User: What is the target, and where does the binder sit?

Expert: It is a bacterial HPt domain-containing protein, possibly one domain of a longer chain. The site spans a strand near the N-terminus and neighbouring helices, mixing hydrophobic and charged side chains.

User: Here is the target: MEERRFKVYVDSELSEIVPVFLSNRRKDIELISRALESEDFESIKRVGHMMKGSGGGYGFDFITDLGRKIEEAAGKRDEVRVRRYMEELLLFLDTVEVVYR

And the starting antibody Fv: VH: EVQLVESGPALVKPTQTLTLTCSFSGFSLSTSTMRVSWIRQPPGKALEWLALILISKSYTYITYSSSLKTRLTISKDTSKSQVVLTMTNMDPVDTATYYCARTPIEPDSDDGGFDLWGRGTLVTVSS VL: QPVLTQPPSASGTPGQRVTISCSGSSSIIGRNDISWYQQVPGTAPKLLIYGDNKRPSGVPDRFSGSKSATSASLAISGLQSEDEADYYCAADINTRYIAAVFGGGTKLTVL

The predicted pose of the binder on its target:
Amino acid sequence: MEERRFKVYVDSELSEIVPVFLSNRRKDIELISRALESEDFESIKRVGHMMKGSGGGYGFDFITDLGRKIEEAAGKRDEVRVRRYMEELLLFLDTVEVVYR
Amino acid sequence: EVQLVESGPALVKPTQTLTLTCSFSGFSLSTSTMRVSWIRQPPGKALEWLALILISKSYTYITYSSSLKTRLTISKDTSKSQVVLTMTNMDPVDTATYYCARTPIEPDSDDGGFDLWGRGTLVTVSS
Amino acid sequence: QPVLTQPPSASGTPGQRVTISCSGSSSIIGRNDISWYQQVPGTAPKLLIYGDNKRPSGVPDRFSGSKSATSASLAISGLQSEDEADYYCAADINTRYIAAVFGGGTKLTVL
């Protein structure tokens, strides 16, 4: 499916940074997936914390919100919600249209 | 006190395009994050979710019922505090009460339901 | 096959406890929050339960919700005549291409 579901407006000065920022979020998904297999919720919590701190600086409030939710879910050892938020992050990365202005 | 009010035609002929407007009062679409859905209910039948638009300052997200997505378009007009749904090629089976409803998005919760509904607007499709 | 299945009807007498079920796959019910709505004929639905088991302000505590991997339940204790209504479960599917799905509804009759 090539349907674009998210549209994000970003300052054009960030155009060279944003692709790397988004690529790193895919690595976060991989880290969380592996940490779930070993029940390492402390690592998941740290990834969520880092996502929360970085999203707003690039105009990605959706990622900030997911980072907060992942951090909270990991603190409660809530695997179901962590997997839900990972799926939301993947959908966002797969369907986002970035509009520079 | 946030309110939602649906508006649109009460009668539509087959094949015509339906346009429905959900008007908001009590907050601004340009400064808040929220999800707005359109939901319909044929007389005497179950609720059917149609479409969603999620609005925030920096992004939007749109999705449609898979069975109806080729007929539906949802959009926003932040200057008028409105969400608009269009549905093409109307048919008598589309006769229903159409609701707009909100799911709030709060930083601390994704545990939301449709906590605020408009009163609904009946749309009859007949010649 | 409907995504969420509810019995089409239920009944009870005043003072009884009635349970309305909502069945589905674990990928829908187990993975998503379930909400419940009451609809009095001629009116818009009203949120009764969100987040599987939470009540919004103003909903009496005789309404309660619970969930397992493949089933959700709305329980109404101390049944009253004004509880006669249609009841819908819903799943909030944020990680799928459908943002919400409703059950078929249950008509509750108070005898």
């Amino acid at each position: 499916m090539e349907e674009r579901r998210f549209k994000v407006y970003v300052d054009s000065e960030l155009s060279e940074i944003v692709p790397v920022f988004l690529s790193n979020r895919r690595k976060d998904i991989e880290l969380i997936s592996r940490a779930l297999e070993s029940e390492d919720f402390e690592s998941i919590k740290r990834v969520g914390h880092m996502m929360k701190g970085s999203g707003g600086g690039y105009g990605f409030d959706f990622i900030t919100d997911l980072g907060r939710k992942i951090e909270e879910a990991a603190g409660k050892r809530d695997e179901v919600r962590v997997r839900r938020y990972m799926e939301e992050l993947l959908l966002f990365l797969d369907t986002v249209e970035v509009v520079y202005r | 006190e946030v309110q939602l009010v649906e508006s649109g035609p009460a009668l539509v002929k087959p094949t015509q395009t339906l346009t429905l407007t959900c008007s908001f009062s009590g907050f601004s679409l340009s400064t808040s994050t929220m999800r707005v859905s359109w939901i319909r209910q044929p007389p005497g039948k179950a609720l059917e979710w149609l479409a969603l638009i999620l609005i925030s300052k920096s992004y939007t997200y749109i999705t449609y019922s898979s069975s109806l997505k080729t007929r539906l378009t949802i959009s926003k007009d932040t200057s008028k505090s409105q969400v608009v749904l269009t549905m093409t090629n109307m048919d008598p089976v589309d006769t229903a009460t159409y609701y707009c409803a909100r799911t709030p998005i709060e930083p601390d919760s994704d545990d939301g339901g449709f906590d605020l509904w408009g009163r609904g607007t009946l749309v009859t499709v007949s010649s | 096959q409907p995504v969420l299945t509810q019995p089409p009807s239920a009944s009870g007498t005043p003072g009884q406890r009635v349970t309305i079920s909502c069945s589905g796959s674990s990928s829908i019910i187990g993975r998503n929050d379930i909400s419940w709505y009451q609809q009095v004929p001629g009116t818009a639905p009203k949120l009764l339960i969100y987040g599987d088991n939470k009540r919004p302000s103003g909903v009496p505590d005789r309404f309660s919700g619970s969930k397992s991997a493949t089933s959700a339940s709305l329980a109404i204790s101390g049944l009253q005549s004004e509880d006669e209504a249609d009841y819908y479960c819903a799943a909030d599917i944020n990680t799928r291409y459908i943002a919400a799905v409703f059950g078929g509804g249950t008509k509750l009759t108070v005898l």

How should I read the results?

Expert: All structures and outcomes are computed predictions, not laboratory measurements. H: and L: mark the antibody's heavy and light chains, and target residues have no prefix. Numbering runs sequentially along each chain. Each step is compared with the working design, the best so far.

User: What does L:Y97→D do?

Expert: This CDR-L3 tyrosine rests against R5. The modelled interface deteriorates, so the starting design stays. The variant cannot be placed reliably; perhaps aspartate is too short to replace the ring's contact.

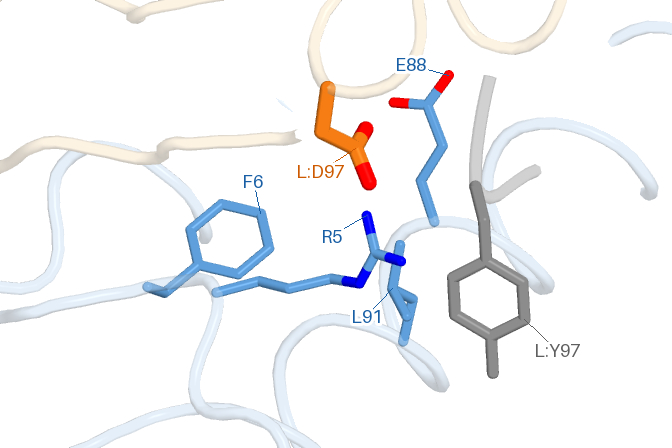
L:Y97→D overlaid on the earlier pose near R5, F6, E88 and L91, with the old side chain gray, the new one orange and target residues blue. Here and below, any dashes link polar atoms that lie close in one sampled model; the text follows the consensus of the predictions, so the two can differ.

User: And H:I105→Y/L:I93→M?

Expert: Neither isoleucine has a consistent target contact. The pair is predicted to stabilize the complex and enters the working design. H:Y105 hydrogen-bonds to D65, while L:M93 makes no lasting contact. Elsewhere, H:D108 packs against R68, the H:S109 backbone bonds to K69, and L:Y97 reaches L91. The tyrosine may anchor CDR-H3, though this step cannot separate the two changes.

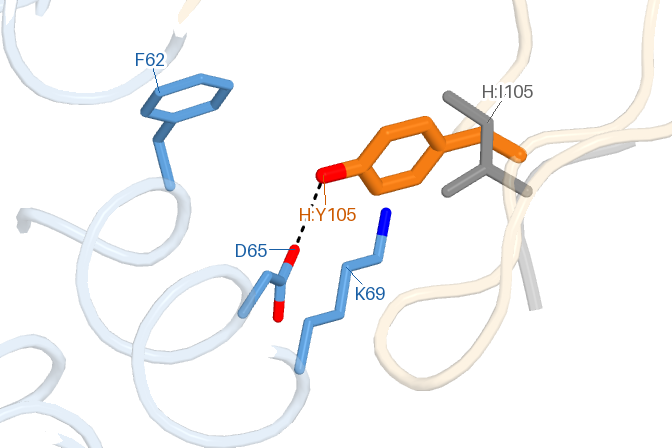
H:I105→Y with F62, D65 and K69.

User: What about H:Y61→W?

Expert: This CDR-H2 tyrosine lies against R5 and F6. Tryptophan is far inferior by the score and is discarded. No dependable pose emerges, possibly because the larger ring fits poorly here.

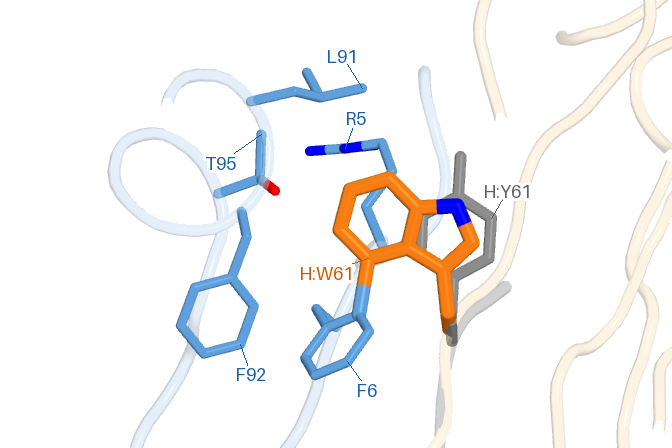
H:Y61→W among R5, F6, L91, F92 and T95.

User: How does H:Y105→F fare?

Expert: The tyrosine hydrogen-bonds to D65. Removing its hydroxyl is predicted to destabilize the complex, so it stays. Phenylalanine only packs against D65. Other CDR-H3 contacts shift, and H:S58 loses its backbone bond with Y9. The carboxylate probably prefers a hydrogen-bond donor to a bare ring.

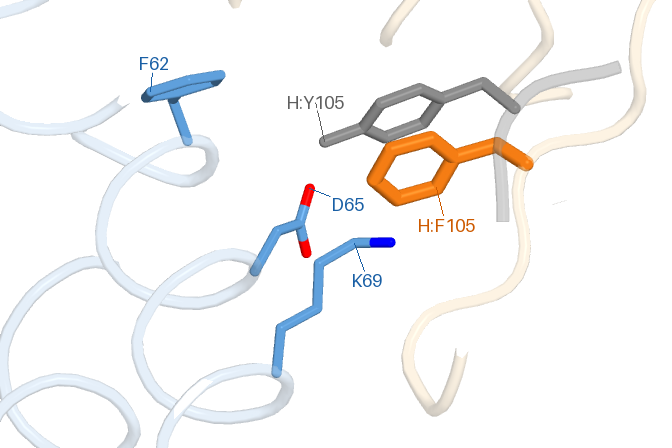
H:Y105→F beside F62, D65 and K69.

User: And H:Y105→R/L:R96→G?

Expert: H:Y105 bonds to D65, whereas L:R96 has no regular partner. The modelled interface deteriorates, and both changes are dropped. Neither new residue holds a target contact, and H:D108 leaves R68. Opposite charge alone apparently does not secure D65, although the glycine may also contribute.

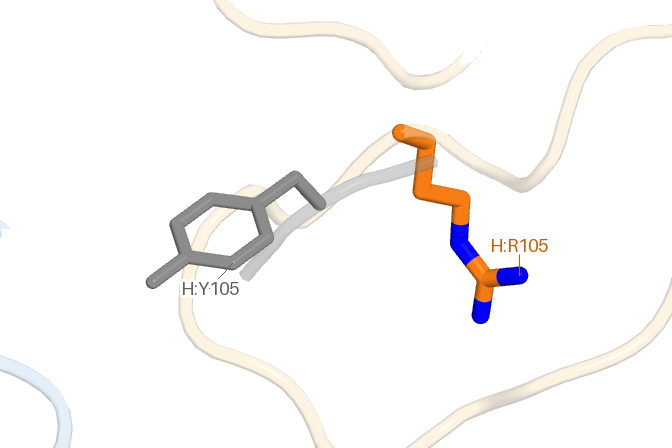
H:Y105→R, with the old binder overlaid on the new pose and no target residue near enough to draw.

User: What happens with H:P107→T/L:D33→R?

Expert: The CDR-H3 proline sits against D65, and the CDR-L1 aspartate forms salt bridges with R81 and R84. This pair is inferior by the score and is set aside. Threonine loses the contact, and L:R33 brings positive charge close to R81. H:D110 also loses its bridge to R84, and the loop loosens from R68 and K69. Repulsion is a plausible cause, but either change could matter.

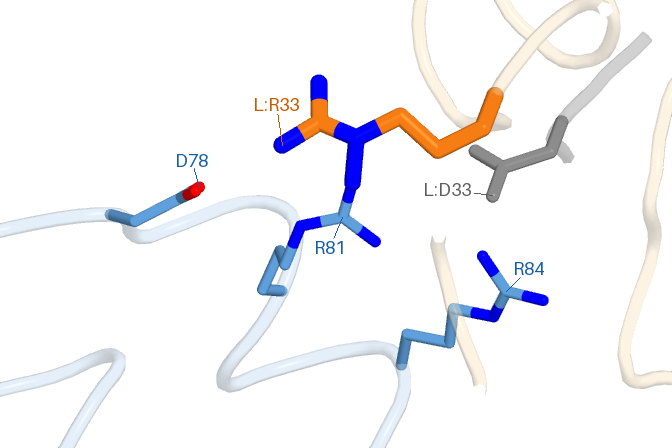
L:D33→R near D78, R81 and R84.

User: What about H:E106→D/H:P107→N?

Expert: The glutamate grazes K69, and the proline rests on D65. Together the changes are predicted to destabilize the complex, so neither is kept. Aspartate still only brushes K69, and the asparagine backbone bonds to R68. However, H:D108, H:S109 and H:S58 lose contacts with R68, K69 and Y9, respectively. The pair may disturb the loop's shape.

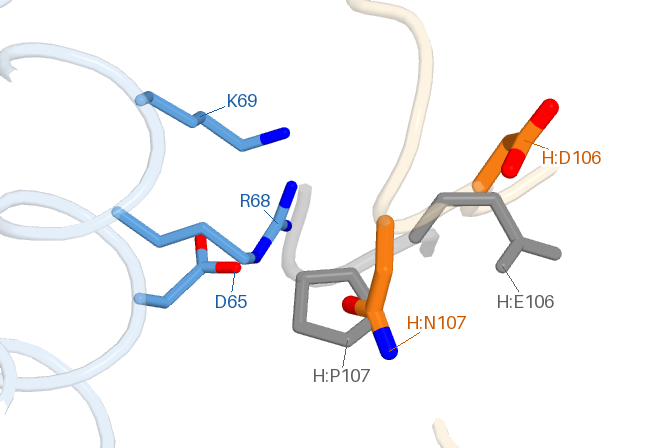
H:E106→D/H:P107→N alongside D65, R68 and K69.

User: And H:Y61→V?

Expert: The tyrosine covers R5 and F6. With valine the modelled interface deteriorates, and tyrosine remains. Valine touches only F6, and H:T63 loses its hydrogen bond to R5, although L:Y97 gains contact with F6. A small side chain seems unable to support R5.

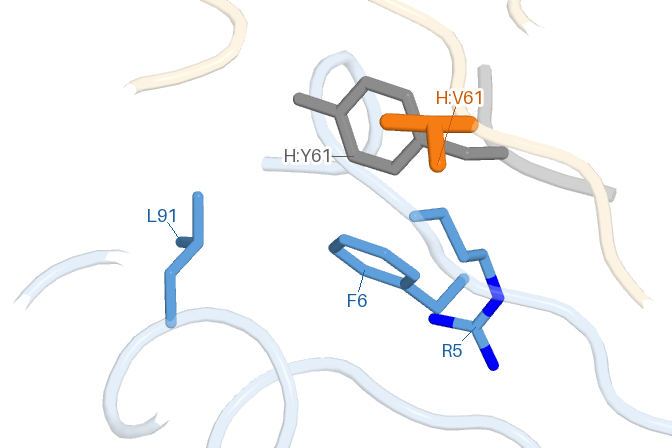
H:Y61→V with R5, F6 and L91.

User: What does L:R96→I do?

Expert: This CDR-L3 arginine has no persistent target contact. Isoleucine is inferior by the score and is not adopted. It packs against L91, but hydrogen bonds to D65, K69 and R84 disappear elsewhere. The added hydrophobic contact may come at the price of shifting the whole binder.

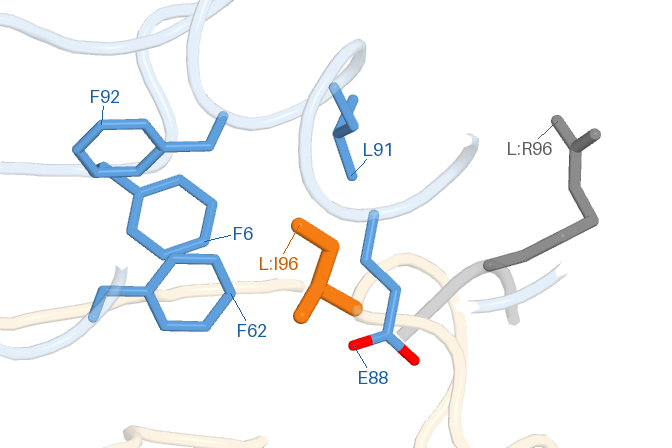
L:R96→I near F6, F62, E88, L91 and F92, with the old binder overlaid on the new pose.

User: How about L:R31→D/L:T95→A?

Expert: L:R31 makes a salt bridge with E87 and a backbone hydrogen bond to R84, while L:T95 packs against both. The modelled interface improves, and both changes carry forward. Aspartate keeps the backbone bond but loses the bridge; alanine only skims R84, E87 and E88. The contacts do not explain the gain, and neither change can be credited alone.

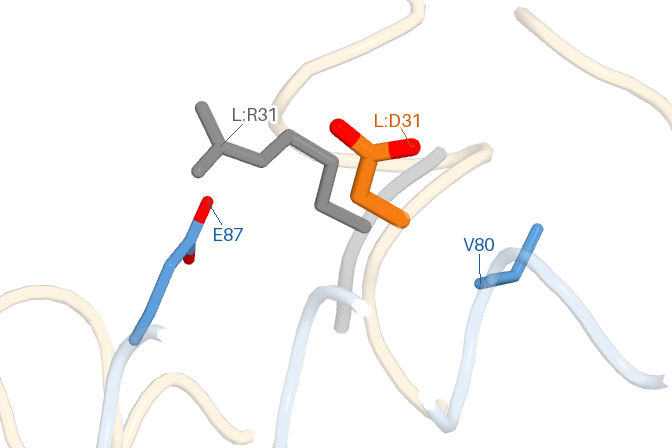
L:R31→D near V80 and E87.

User: And H:P107→L?

Expert: The proline's backbone now hydrogen-bonds to R68. Leucine is predicted to destabilize the complex, so proline stays. The new residue merely brushes R68 and K69, and H:D108 leaves R68, despite added contacts in CDR-H2. Every proline replacement so far loses that H:D108 contact, suggesting that its rigidity shapes the loop.

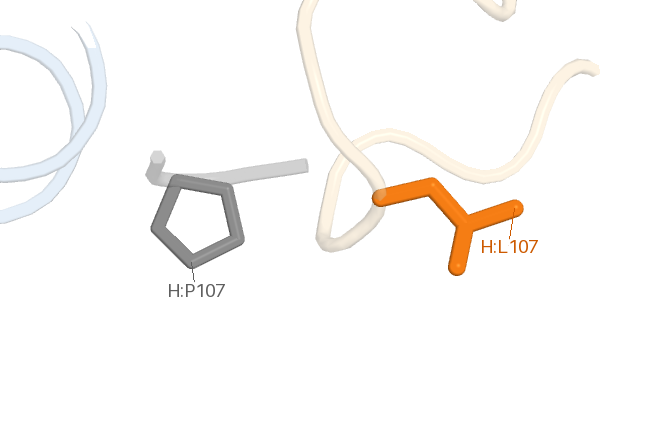
H:P107→L, with the old binder overlaid on the new pose and no target residue within drawing range.

User: What happens with L:D33→S?

Expert: The aspartate pairs with R81 and R84. The modelled interface deteriorates, and the change is dropped. Serine engages neither arginine, and H:D108 again parts from R68. Taken with the earlier arginine variant, this suggests that the position needs negative charge.

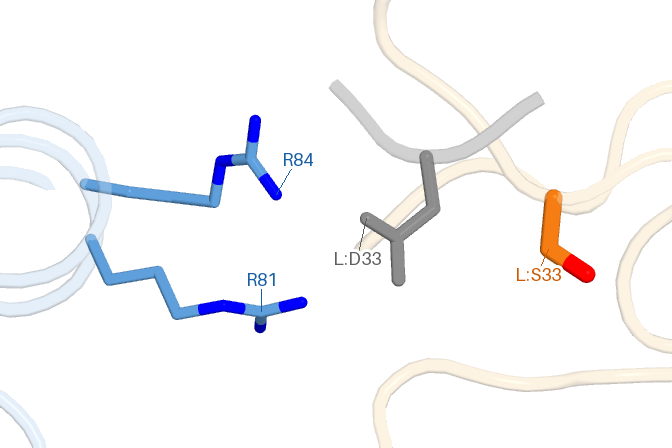
L:D33→S facing R81 and R84.

User: What about H:S109→L?

Expert: This CDR-H3 serine bonds to K69 through its backbone. Leucine is inferior by the score, leaving the working design unchanged. The bond gives way to a glancing contact, perhaps because a bulky hydrophobic group displaces the backbone from this charged surface.

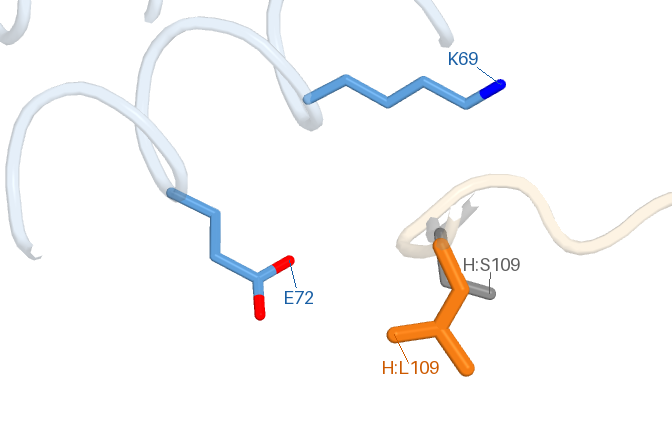
H:S109→L beside K69 and E72.

User: And H:Y59→V?

Expert: This CDR-H2 ring nestles against F6, V8 and F62. The modelled interface deteriorates sharply, so tyrosine is retained. Valine reaches only F6, and neighbouring H:S58 loses its hydrogen bond to D61. The hydrophobic patch probably needs a large ring to cover it.

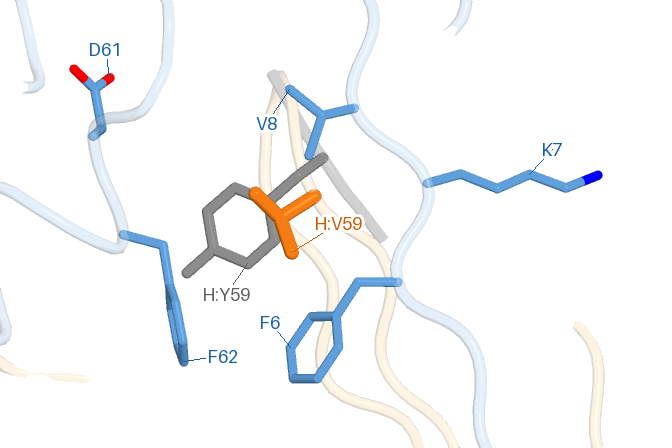
H:Y59→V among F6, K7, V8, D61 and F62.

User: How does H:S58→I fare?

Expert: The serine hydrogen-bonds to D61 and pairs backbone to backbone with Y9. Isoleucine is predicted to destabilize the complex greatly and is discarded. Its binding position is uncertain; it lacks a hydroxyl for D61 and may crowd the strand pairing.

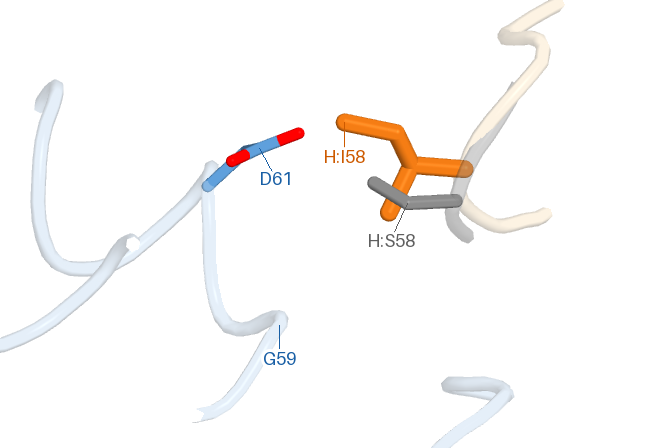
H:S58→I overlaid on the earlier pose near G59 and D61.

User: What does L:Y97→E do?

Expert: The tyrosine now lies against R5 and L91, with a backbone hydrogen bond to R5. Glutamate is superior by the score and joins the working design. It packs against R5 and forms a salt bridge with it. Its extra length may give it the reach that aspartate lacked, although that variant had a different background.

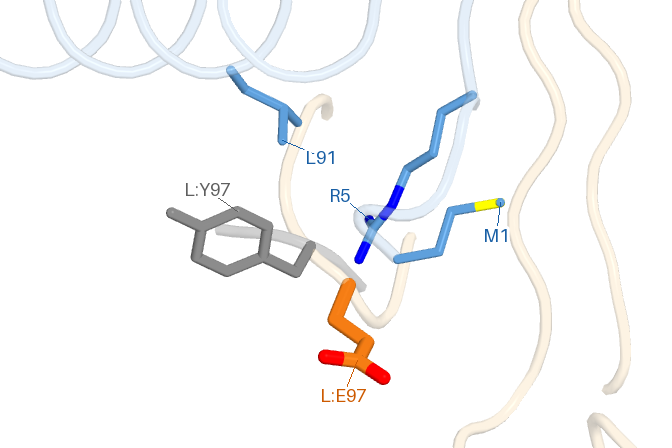
L:Y97→E with M1, R5 and L91.

User: And L:N94→F?

Expert: This CDR-L3 asparagine only grazes E88. The modelled interface improves, and phenylalanine is kept. It packs against F62 and E88, probably extending the hydrophobic contact. Elsewhere, the antibody's framework residue H:K69 gains a salt bridge with E3, while L:E97 loses its bridge to R5.

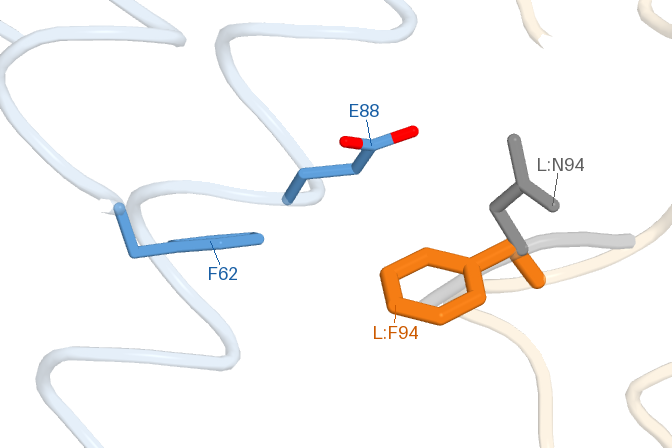
L:N94→F beside F62 and E88.

User: What about H:Y61→R?

Expert: The tyrosine hydrogen-bonds to R5 and packs against R5, F6 and L91. Arginine is far inferior by the score and is not kept. The prediction settles on no reliable pose. Losing the ring and placing positive charge beside R5 are both plausible causes.

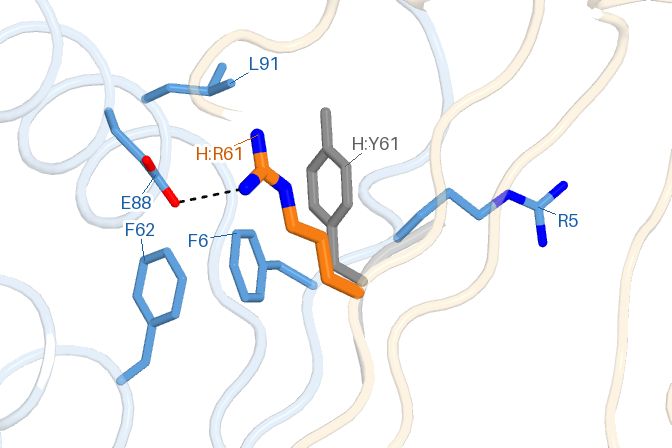
H:Y61→R among R5, F6, F62, E88 and L91.

User: Which design is best overall?

Expert: The one carrying H:I105→Y/L:R31→D/L:I93→M/L:N94→F/L:T95→A/L:Y97→E. It is far superior to the start by the score, and its interface is predicted with confidence.

Its sequences are: VH: EVQLVESGPALVKPTQTLTLTCSFSGFSLSTSTMRVSWIRQPPGKALEWLALILISKSYTYITYSSSLKTRLTISKDTSKSQVVLTMTNMDPVDTATYYCARTPYEPDSDDGGFDLWGRGTLVTVSS VL: QPVLTQPPSASGTPGQRVTISCSGSSSIIGDNDISWYQQVPGTAPKLLIYGDNKRPSGVPDRFSGSKSATSASLAISGLQSEDEADYYCAADMFAREIAAVFGGGTKLTVL

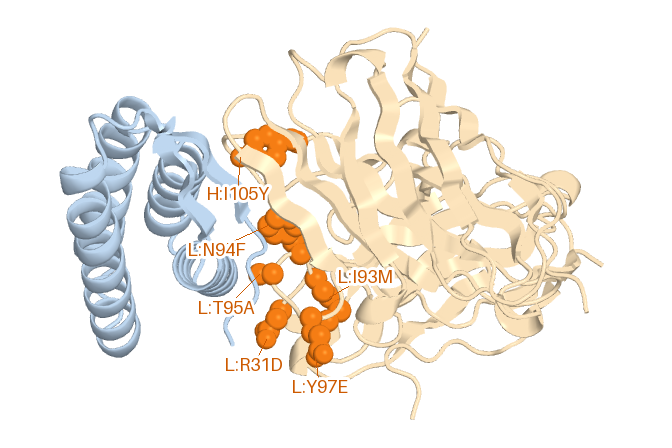
The final complex, with the target pale blue, the binder pale orange and side chains that differ from the start as orange spheres.

User: What does this target want from a binder?

Expert: The predictions favor backbone pairing of H:T60 and H:I62 with K7 and R5, supported by a small polar H:S58 at D61. They favor tyrosine at H:59 over F6, V8 and F62, tyrosine at H:61 against R5, F6 and L91, and phenylalanine at L:94 beside F62.

Along the helices, they favor the H:Y105 hydroxyl at D65, with rigid H:P107 and small H:S109 near R68 and K69. Acidic L:D33 and H:D110 meet R81 and R84, though H:D110 is never varied. Near R5, glutamate suits L:97, even though its salt bridge does not persist.

The predictions argue against shrinking the CDR-H2 rings, enlarging H:Y61, putting positive charge beside the target's arginines, and replacing the contacting serines with bulky hydrophobic residues.